User: The target is the CutA1 divalent ion tolerance protein.

Target sequence: MEYKFVKFEVLIPEEYVEALREKVNAAGACRLGNYDNCLSYHPVKGFWRPLEGANPYLGEVGKIEEGEEVKAEFLCAREYVDEVVKAIREVHPYEEPMFFIIPLLNE

Starting minibinder sequence: SYQEIIEALKRLYFALHRYHGFLLKLNIEAEKEGDEEGAEEYREMMKETKRAMKEASQLVRYYSALKLAEQ

Folding the sequences together gives this model.
């Protein structure tokens, strides 16, 4: 499957969004025509329940937790994906951050 | 009590979380000013802080399991 761009979706605490934008933009993401720093985000609510050995989220074993973060979304040319992943991991407060990389159809 | 320990660990976790955010601001400022040595120092402190947060989270899980076993 060929693709030239991906969409990143990054779950992150809201207070980190500006720093995320700066770091991923510097890594080559967030470009659209003659614009840079193109990132949008929205609040999300989620559930999780830590099991034995669970890692990235705070919580008590046996309890369903509920929390709020934002989902940040931005475009990235394929050639910068690896550097952008490194930037996300450097800026993110969790050692195993949750993010998705979604190949986009070429147009 | 186990619950008191759990609550203290959660407070520690969130204090570390705020500290990490502060270090990140310093890292970004150092990079913008071309202070490569400072930027690297803040980056290493951020890694240490993340490790401490992971350890605090692991301890919360450990003591919550002990609390559950008492019930």
């Amino acid at each position: 499957m060929e693709y030239k761009f991906v969409k990143f979706e990054v779950l992150i605490p809201e207070e980190y969004v500006e720093a995320l934008r700066e770091k991923v933009n510097a890594a080559g993401a967030c470009r659209l025509g003659n614009y840079d720093n193109c990132l949008s985000y929205h609040p999300v609510k989620g559930f999780w329940r830590p099991l034995e050995g669970a890692n990235p989220y705070l919580g008590e074993v046996g309890k369903i937790e509920e929390g709020e973060e934002v989902k940040a979304e931005f475009l990235c040319a394929r050639e910068y994906v690896d550097e952008v992943v490194k930037a996300i991991r450097e800026v993110h407060p969790y050692e195993e951050p949750m993010f998705f990389i979604i190949p986009l159809l070429n147009e | 009590s186990y619950q008191e320990i759990i609550e203290a660990l959660k407070r520690l976790y969130f204090a570390l979380h705020r500290y990490h955010g502060f270090l990140l601001k310093l890292n970004i400022e150092a990079e913008k000013e071309g202070d490569e040595e400072g930027a690297e120092e803040y980056r290493e402190m951020m890694k240490e802080t993340k490790r401490a947060m992971k350890e605090a989270s692991q301890l919360v899980r450990y003591y919550s399991a002990l609390k559950l076993a008492e019930q």

Model: The structures and binding effects discussed here are all model predictions, and experiments might show something different.

User: What happens with G21N and E31Q in the binder's first helix?

Model: The pair is predicted to be neutral. N21 keeps the glycine's backbone hydrogen bond with target Y16 and adds contact with that residue. Q31 turns a salt bridge with target K23 into a hydrogen bond. Both partners stay engaged, which may explain the tie. The starting design remains the current lead.

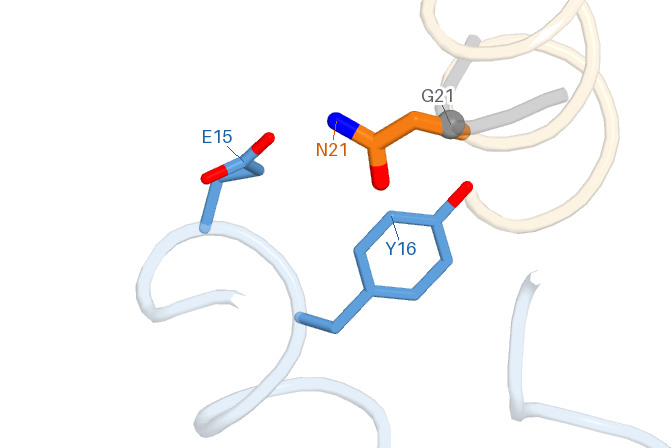
G21N is shown near target E15 and Y16, with the old side chain gray, the new one orange and target residues blue. Throughout, dashed lines are the polar contacts of just the one model drawn; only those that persist from model to model count as bonds in the text.

User: How about L24V in the first helix with S57I in the second?

Model: Predicted affinity is about the same, and neither edit is kept. L24 nestles against target Y16, A19 and V91, whereas the shorter valine reaches only V91. I57 exchanges serine's hydrogen bond to the backbone of target Y57 for contact with N55. The lost contacts carry no evident net cost.

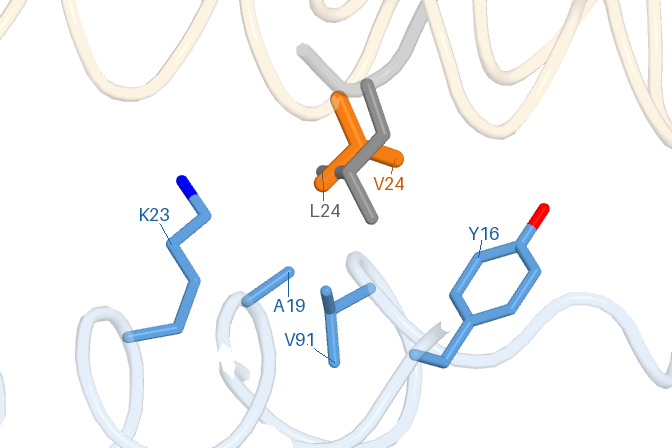
L24V is shown with target Y16, A19, K23 and V91.

User: And S57A with R61Q, both in the second helix?

Model: This candidate is expected to enhance affinity and becomes the current lead. A57 gives up the hydrogen bond to target Y57 and rests against P56. Q61 retains contact with target P50 and V61, but hydrogen-bonds to the backbone of N55 and Y57, where arginine bonded to A54. Smaller side chains may fit this target loop more closely, though neither edit can be credited separately.

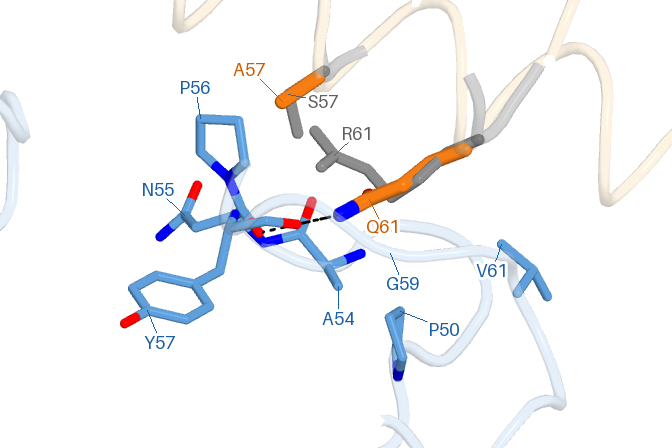
R61Q and S57A are shown with target P50, A54, N55, P56, Y57 and V61.

User: What do K32L and K50Y do to that design?

Model: They are strongly disfavored by the calculation, and are dropped. In the lead, binder K32 forms a salt bridge with target E22, while K50 hydrogen-bonds to the backbone of target R89 and H92 and lies along P93, Y94 and E95. Removing both amino groups plausibly removes polar anchors, but the candidate has no reliable bound structure to inspect.

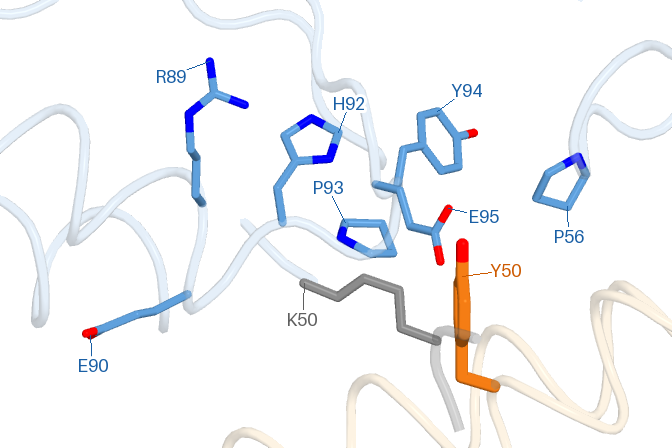
K50Y is shown with target R89, H92, P93, Y94 and E95.

User: What about L24N, plus L68Y near the binder's C-terminus?

Model: Predicted affinity is much lower, so the current lead stands. The original leucines touch the target's Y16, A19 and V91 patch and its V61, respectively. A polar amide may suit that nonpolar patch poorly, but the model cannot place this binder with confidence, and the tyrosine could also be responsible.

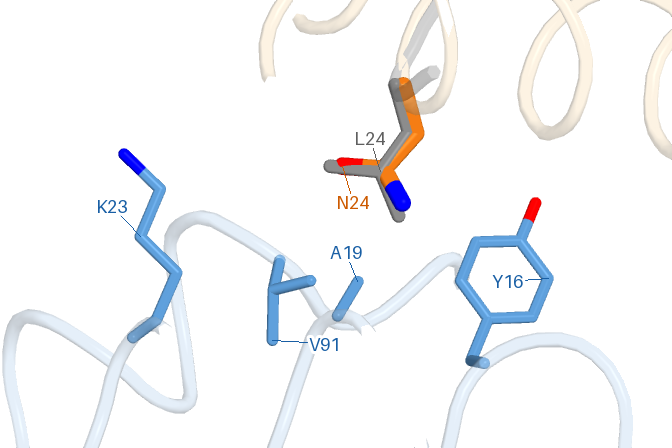
L24N is shown with target Y16, A19, K23 and V91.

User: How do M46F and L68N in the second helix fare?

Model: The calculation has no real preference, and the lead is unchanged. F46 leans on target E90, which methionine only grazed. N68 replaces leucine's nonpolar contact with target V61 by a hydrogen bond to its backbone. Other contacts come and go without a net effect.

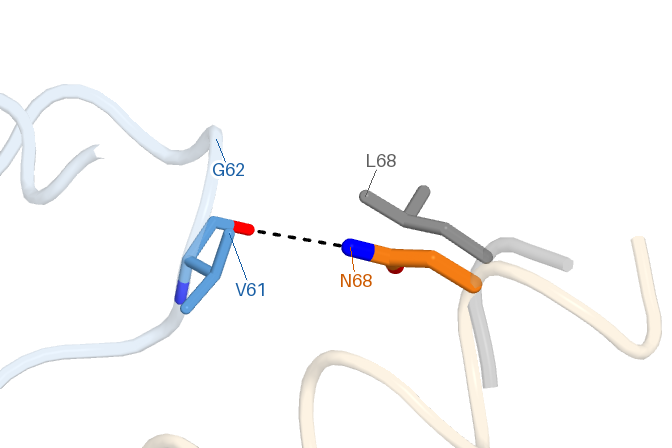
L68N is shown beside target V61 and G62.

User: What is the effect of Y13W and H17M, a turn apart in the first helix?

Model: They are predicted to be beneficial, and both enter the current lead. Y13 touched only target L58, while the broader tryptophan also reaches Y57 and Y94. M17 keeps histidine's contact with target P13 and adds Y16 and P93, with a backbone hydrogen bond to Y16. Together they probably cover more of this proline-rich, aromatic surface.

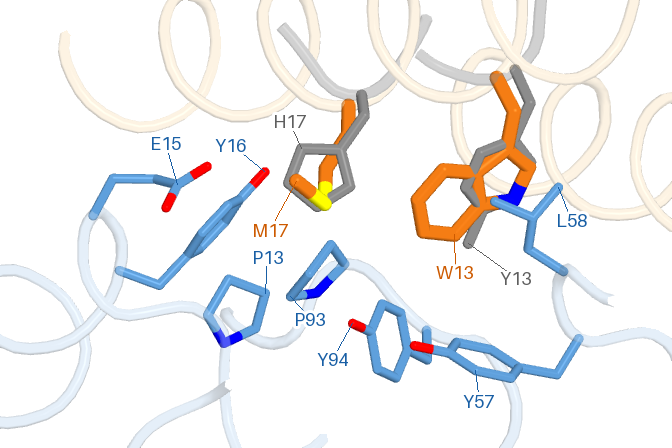
H17M and Y13W are shown with target P13, Y16, Y57, L58, P93 and Y94.

User: And K54F with A65I in the second helix?

Model: Predicted affinity is higher, making this the current lead. F54 sacrifices lysine's salt bridge with target E95 but lies against both E95 and P56. I65 makes firm contact with target E52 and V61, which alanine hardly reached. Binder R43 also meets target E90. Added nonpolar surface seems to outweigh the lost charge pair.

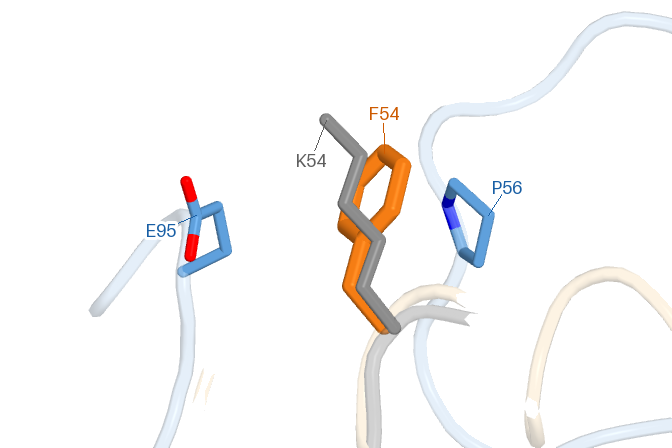
K54F is shown with target P56 and E95.

User: What follows from F14P and Q61Y?

Model: The pair is expected to reduce affinity sharply and is not adopted. F14 rested on target L58, whereas proline makes no lasting contact and, lacking a backbone NH, may distort the first helix. Y61 keeps glutamine's contact with target V61 and adds E52 and a hydrogen bond to the G53 backbone. Proline is the more obvious suspect, but it is not isolated.

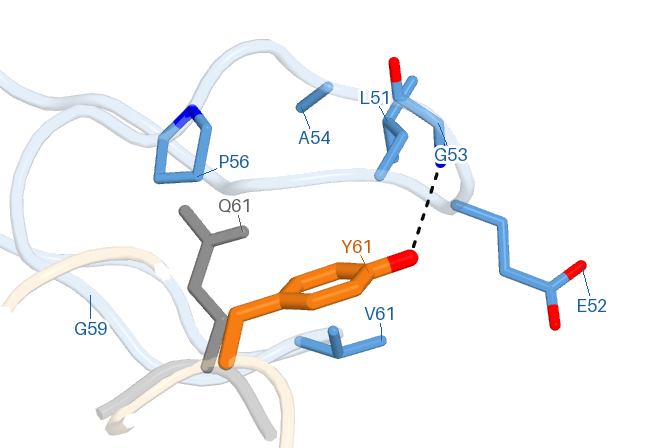
Q61Y is shown with target E52, G53, A54 and V61.

User: How does the calculation treat L24G and Q58A?

Model: It strongly disfavors them, so the lead stays. G24 loses all of leucine's contacts with target Y16, A19 and V91, and binder A58 no longer reaches target P56 as glutamine did. Glycine also tends to destabilize helices. Given the earlier valine and asparagine candidates, position 24 appears to need some nonpolar bulk.

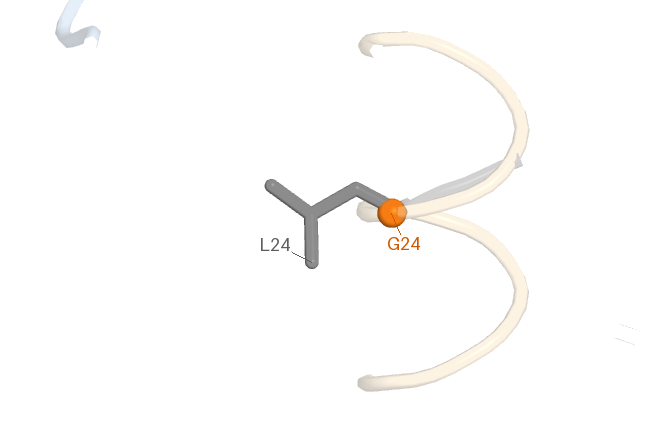
L24G is shown with the old binder laid onto the new pose, and no target residue is close enough to be drawn.

User: What about Q61D and L68E in the second helix?

Model: These are predicted to be highly deleterious and are discarded. D61 still touches target V61, E68 loses leucine's faint contact with it, and binder Q58 leaves target P56. Such modest contact changes hardly explain the drop. Two new negative charges may be unwelcome beside a loop carrying target E52 and E60.

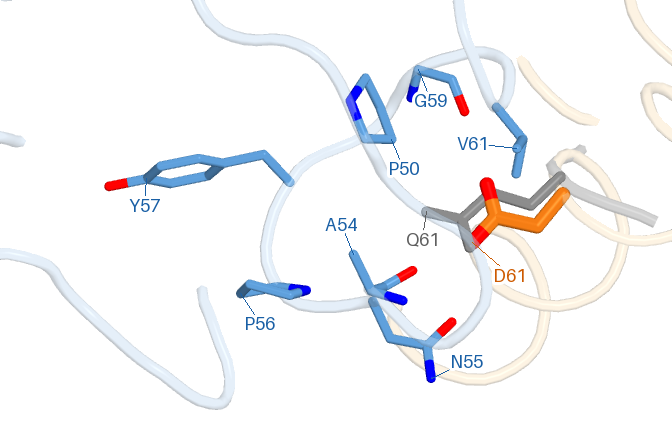
Q61D is shown with target P50, A54, N55, P56, Y57 and V61.

User: And A57Q with V60I, along the same helix?

Model: Predicted affinity is far lower, leaving the lead in place. Q57 trades alanine's contact with target P56 for Y57 and L58, hydrogen-bonding to the Y57 and G59 backbone. I60 presses on target E60, which valine only brushed. However, binder F54 and Q58 both lose P56, suggesting that the added bulk disturbs how the loop sits.

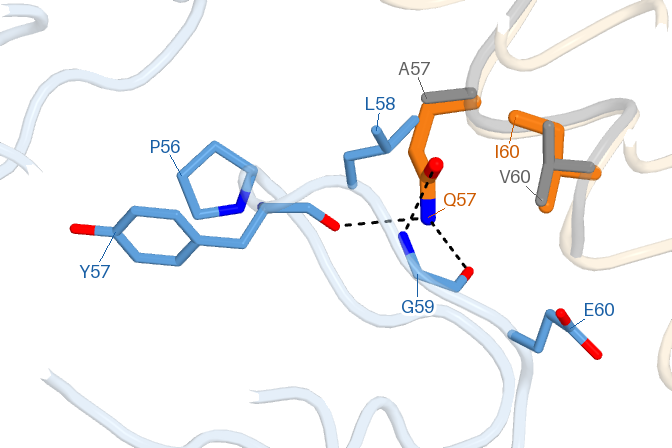
A57Q and V60I are shown with target P56, Y57, L58, G59 and E60.

User: What do W13M and G21F do in the first helix?

Model: They are expected to reduce affinity greatly, and neither is retained. M13 touches target Y57 but gives up tryptophan's contacts with L58 and Y94. F21 preserves the backbone hydrogen bond to target Y16 and adds contact with E15 and Y16. Binder K50 also loses target Y94 and E95. Either the missing indole or the new ring could be unsettling the fit.

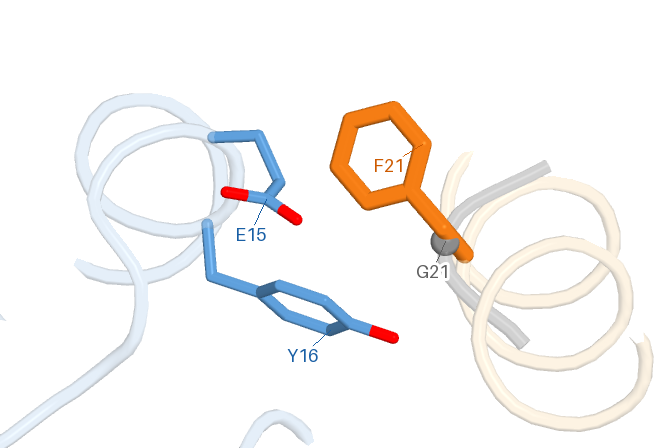
G21F is shown with target E15 and Y16.

User: How about R43K and A57S in the second helix?

Model: This candidate is disfavored by the calculation and set aside. R43 lies against target E90 and forms a salt bridge with it, while the shorter lysine scarcely reaches it. S57 keeps alanine's contact with target P56 and adds hydrogen bonds to the Y57 and L58 backbone. These apparently do not make up for the lost bridge, or serine carries a cost of its own.

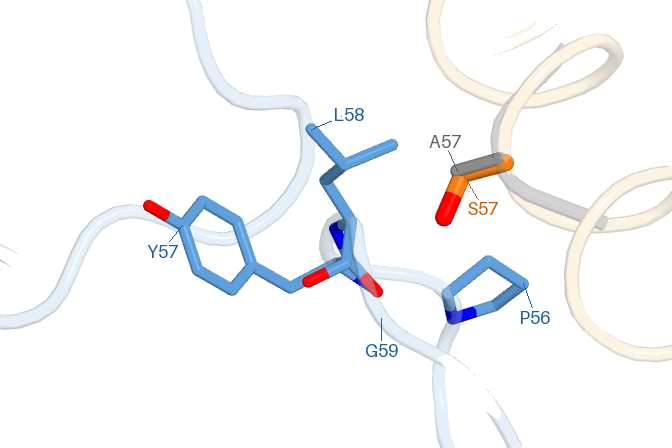
A57S is shown with target P56, Y57, L58 and G59.

User: What if A57S is paired with F54K?

Model: Predicted affinity is lower, so the lead holds. Both edits restore starting residues. K54 touches target P56 but loses phenylalanine's contact with E95 and forms no salt bridge. S57 stays against P56 and bonds to the target Y57 backbone. Binder K50 loses target Y94 and E95, so the neighboring interface may loosen too.

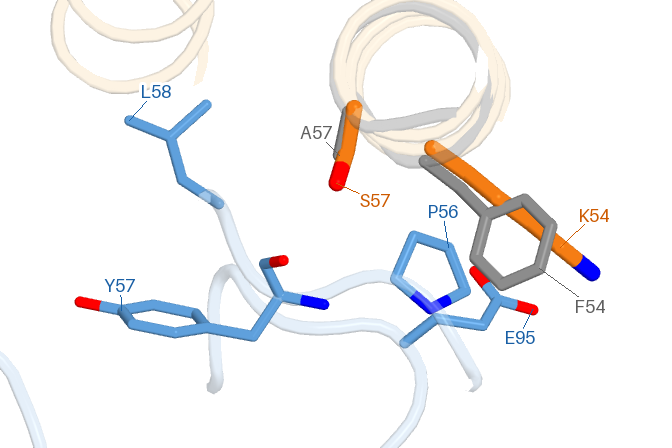
A57S and F54K are shown with target P56, Y57, L58 and E95.

User: And K10I in the first helix, together with R43K?

Model: The combination is predicted to be strongly deleterious and is not kept. I10 contacts target L58 in place of lysine's salt bridge with E60, and K43 again only skims target E90, without arginine's bridge. The drop exceeds that of R43K with A57S, hinting that K10 matters for this acidic target.

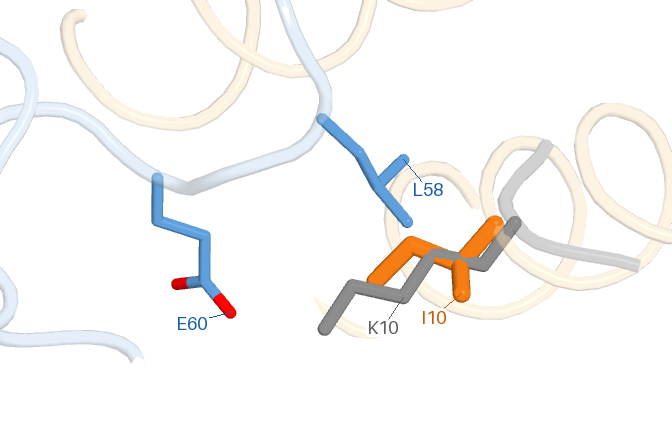
K10I is shown with target L58 and E60.

User: What happens with F14K and F54K?

Model: They are expected to reduce affinity, and the lead is retained. K14 makes only glancing contact with target L58, where phenylalanine sat firmly. K54 still touches target P56 and E95, though without a salt bridge. Flexible, charged lysines probably cover these nonpolar spots less well than rings do.

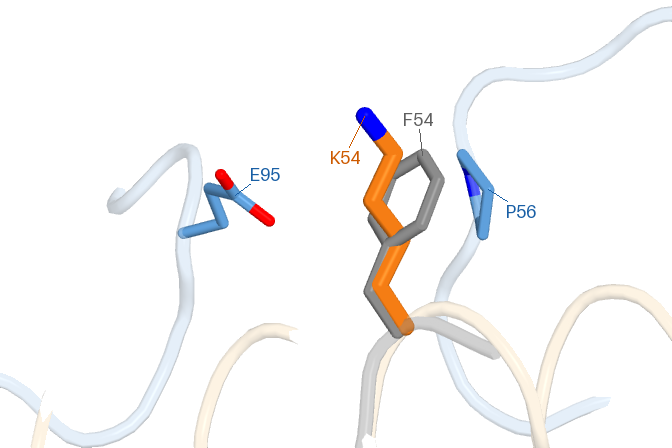
F54K is shown with target P56 and E95.

User: Which design is best overall?

Model: The current lead, carrying Y13W, H17M, K54F, S57A, R61Q and A65I. Its predicted affinity is far higher than the starting design's, and its interface is modelled with confidence.

Final sequence: SYQEIIEALKRLWFALMRYHGFLLKLNIEAEKEGDEEGAEEYREMMKETKRAMFEAAQLVQYYSILKLAEQ

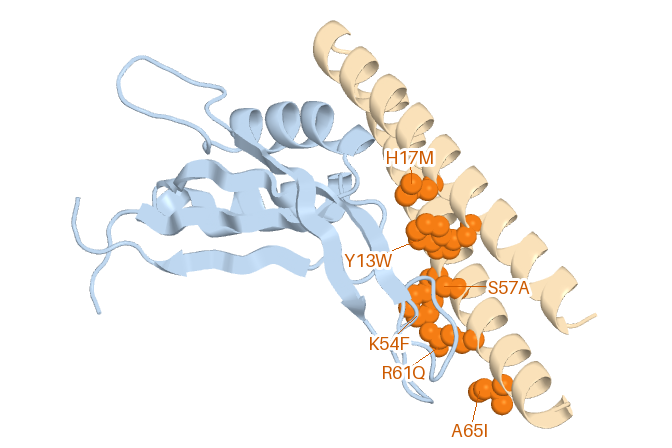
The whole final complex is shown with the target pale blue, the binder pale orange and the side chains that differ from the start as orange spheres.

User: What does this target want from a binder?

Model: The predictions favor nonpolar coverage backed by positive charges, although paired edits make individual preferences inferences. On the binder's first helix, that means aromatic W13 and F14 at target L58, M17 near P93, and a hydrophobic residue at 24 facing Y16, A19 and V91. On the second, they favor F54 and a small A57 at target P56, with neutral Q61 and nonpolar I65 at target V61.

Binder K10, K32 and R43 supply salt bridges to target E60, E22 and E90, while K50 hydrogen-bonds to the backbone of target R89 and H92.

The predictions argue against removing those positive charges, putting proline at 14, using glycine or asparagine at 24, adding acids at 61 and 68, or enlarging 57 and 60 together. Extra hydrogen bonds alone do not ensure higher predicted affinity.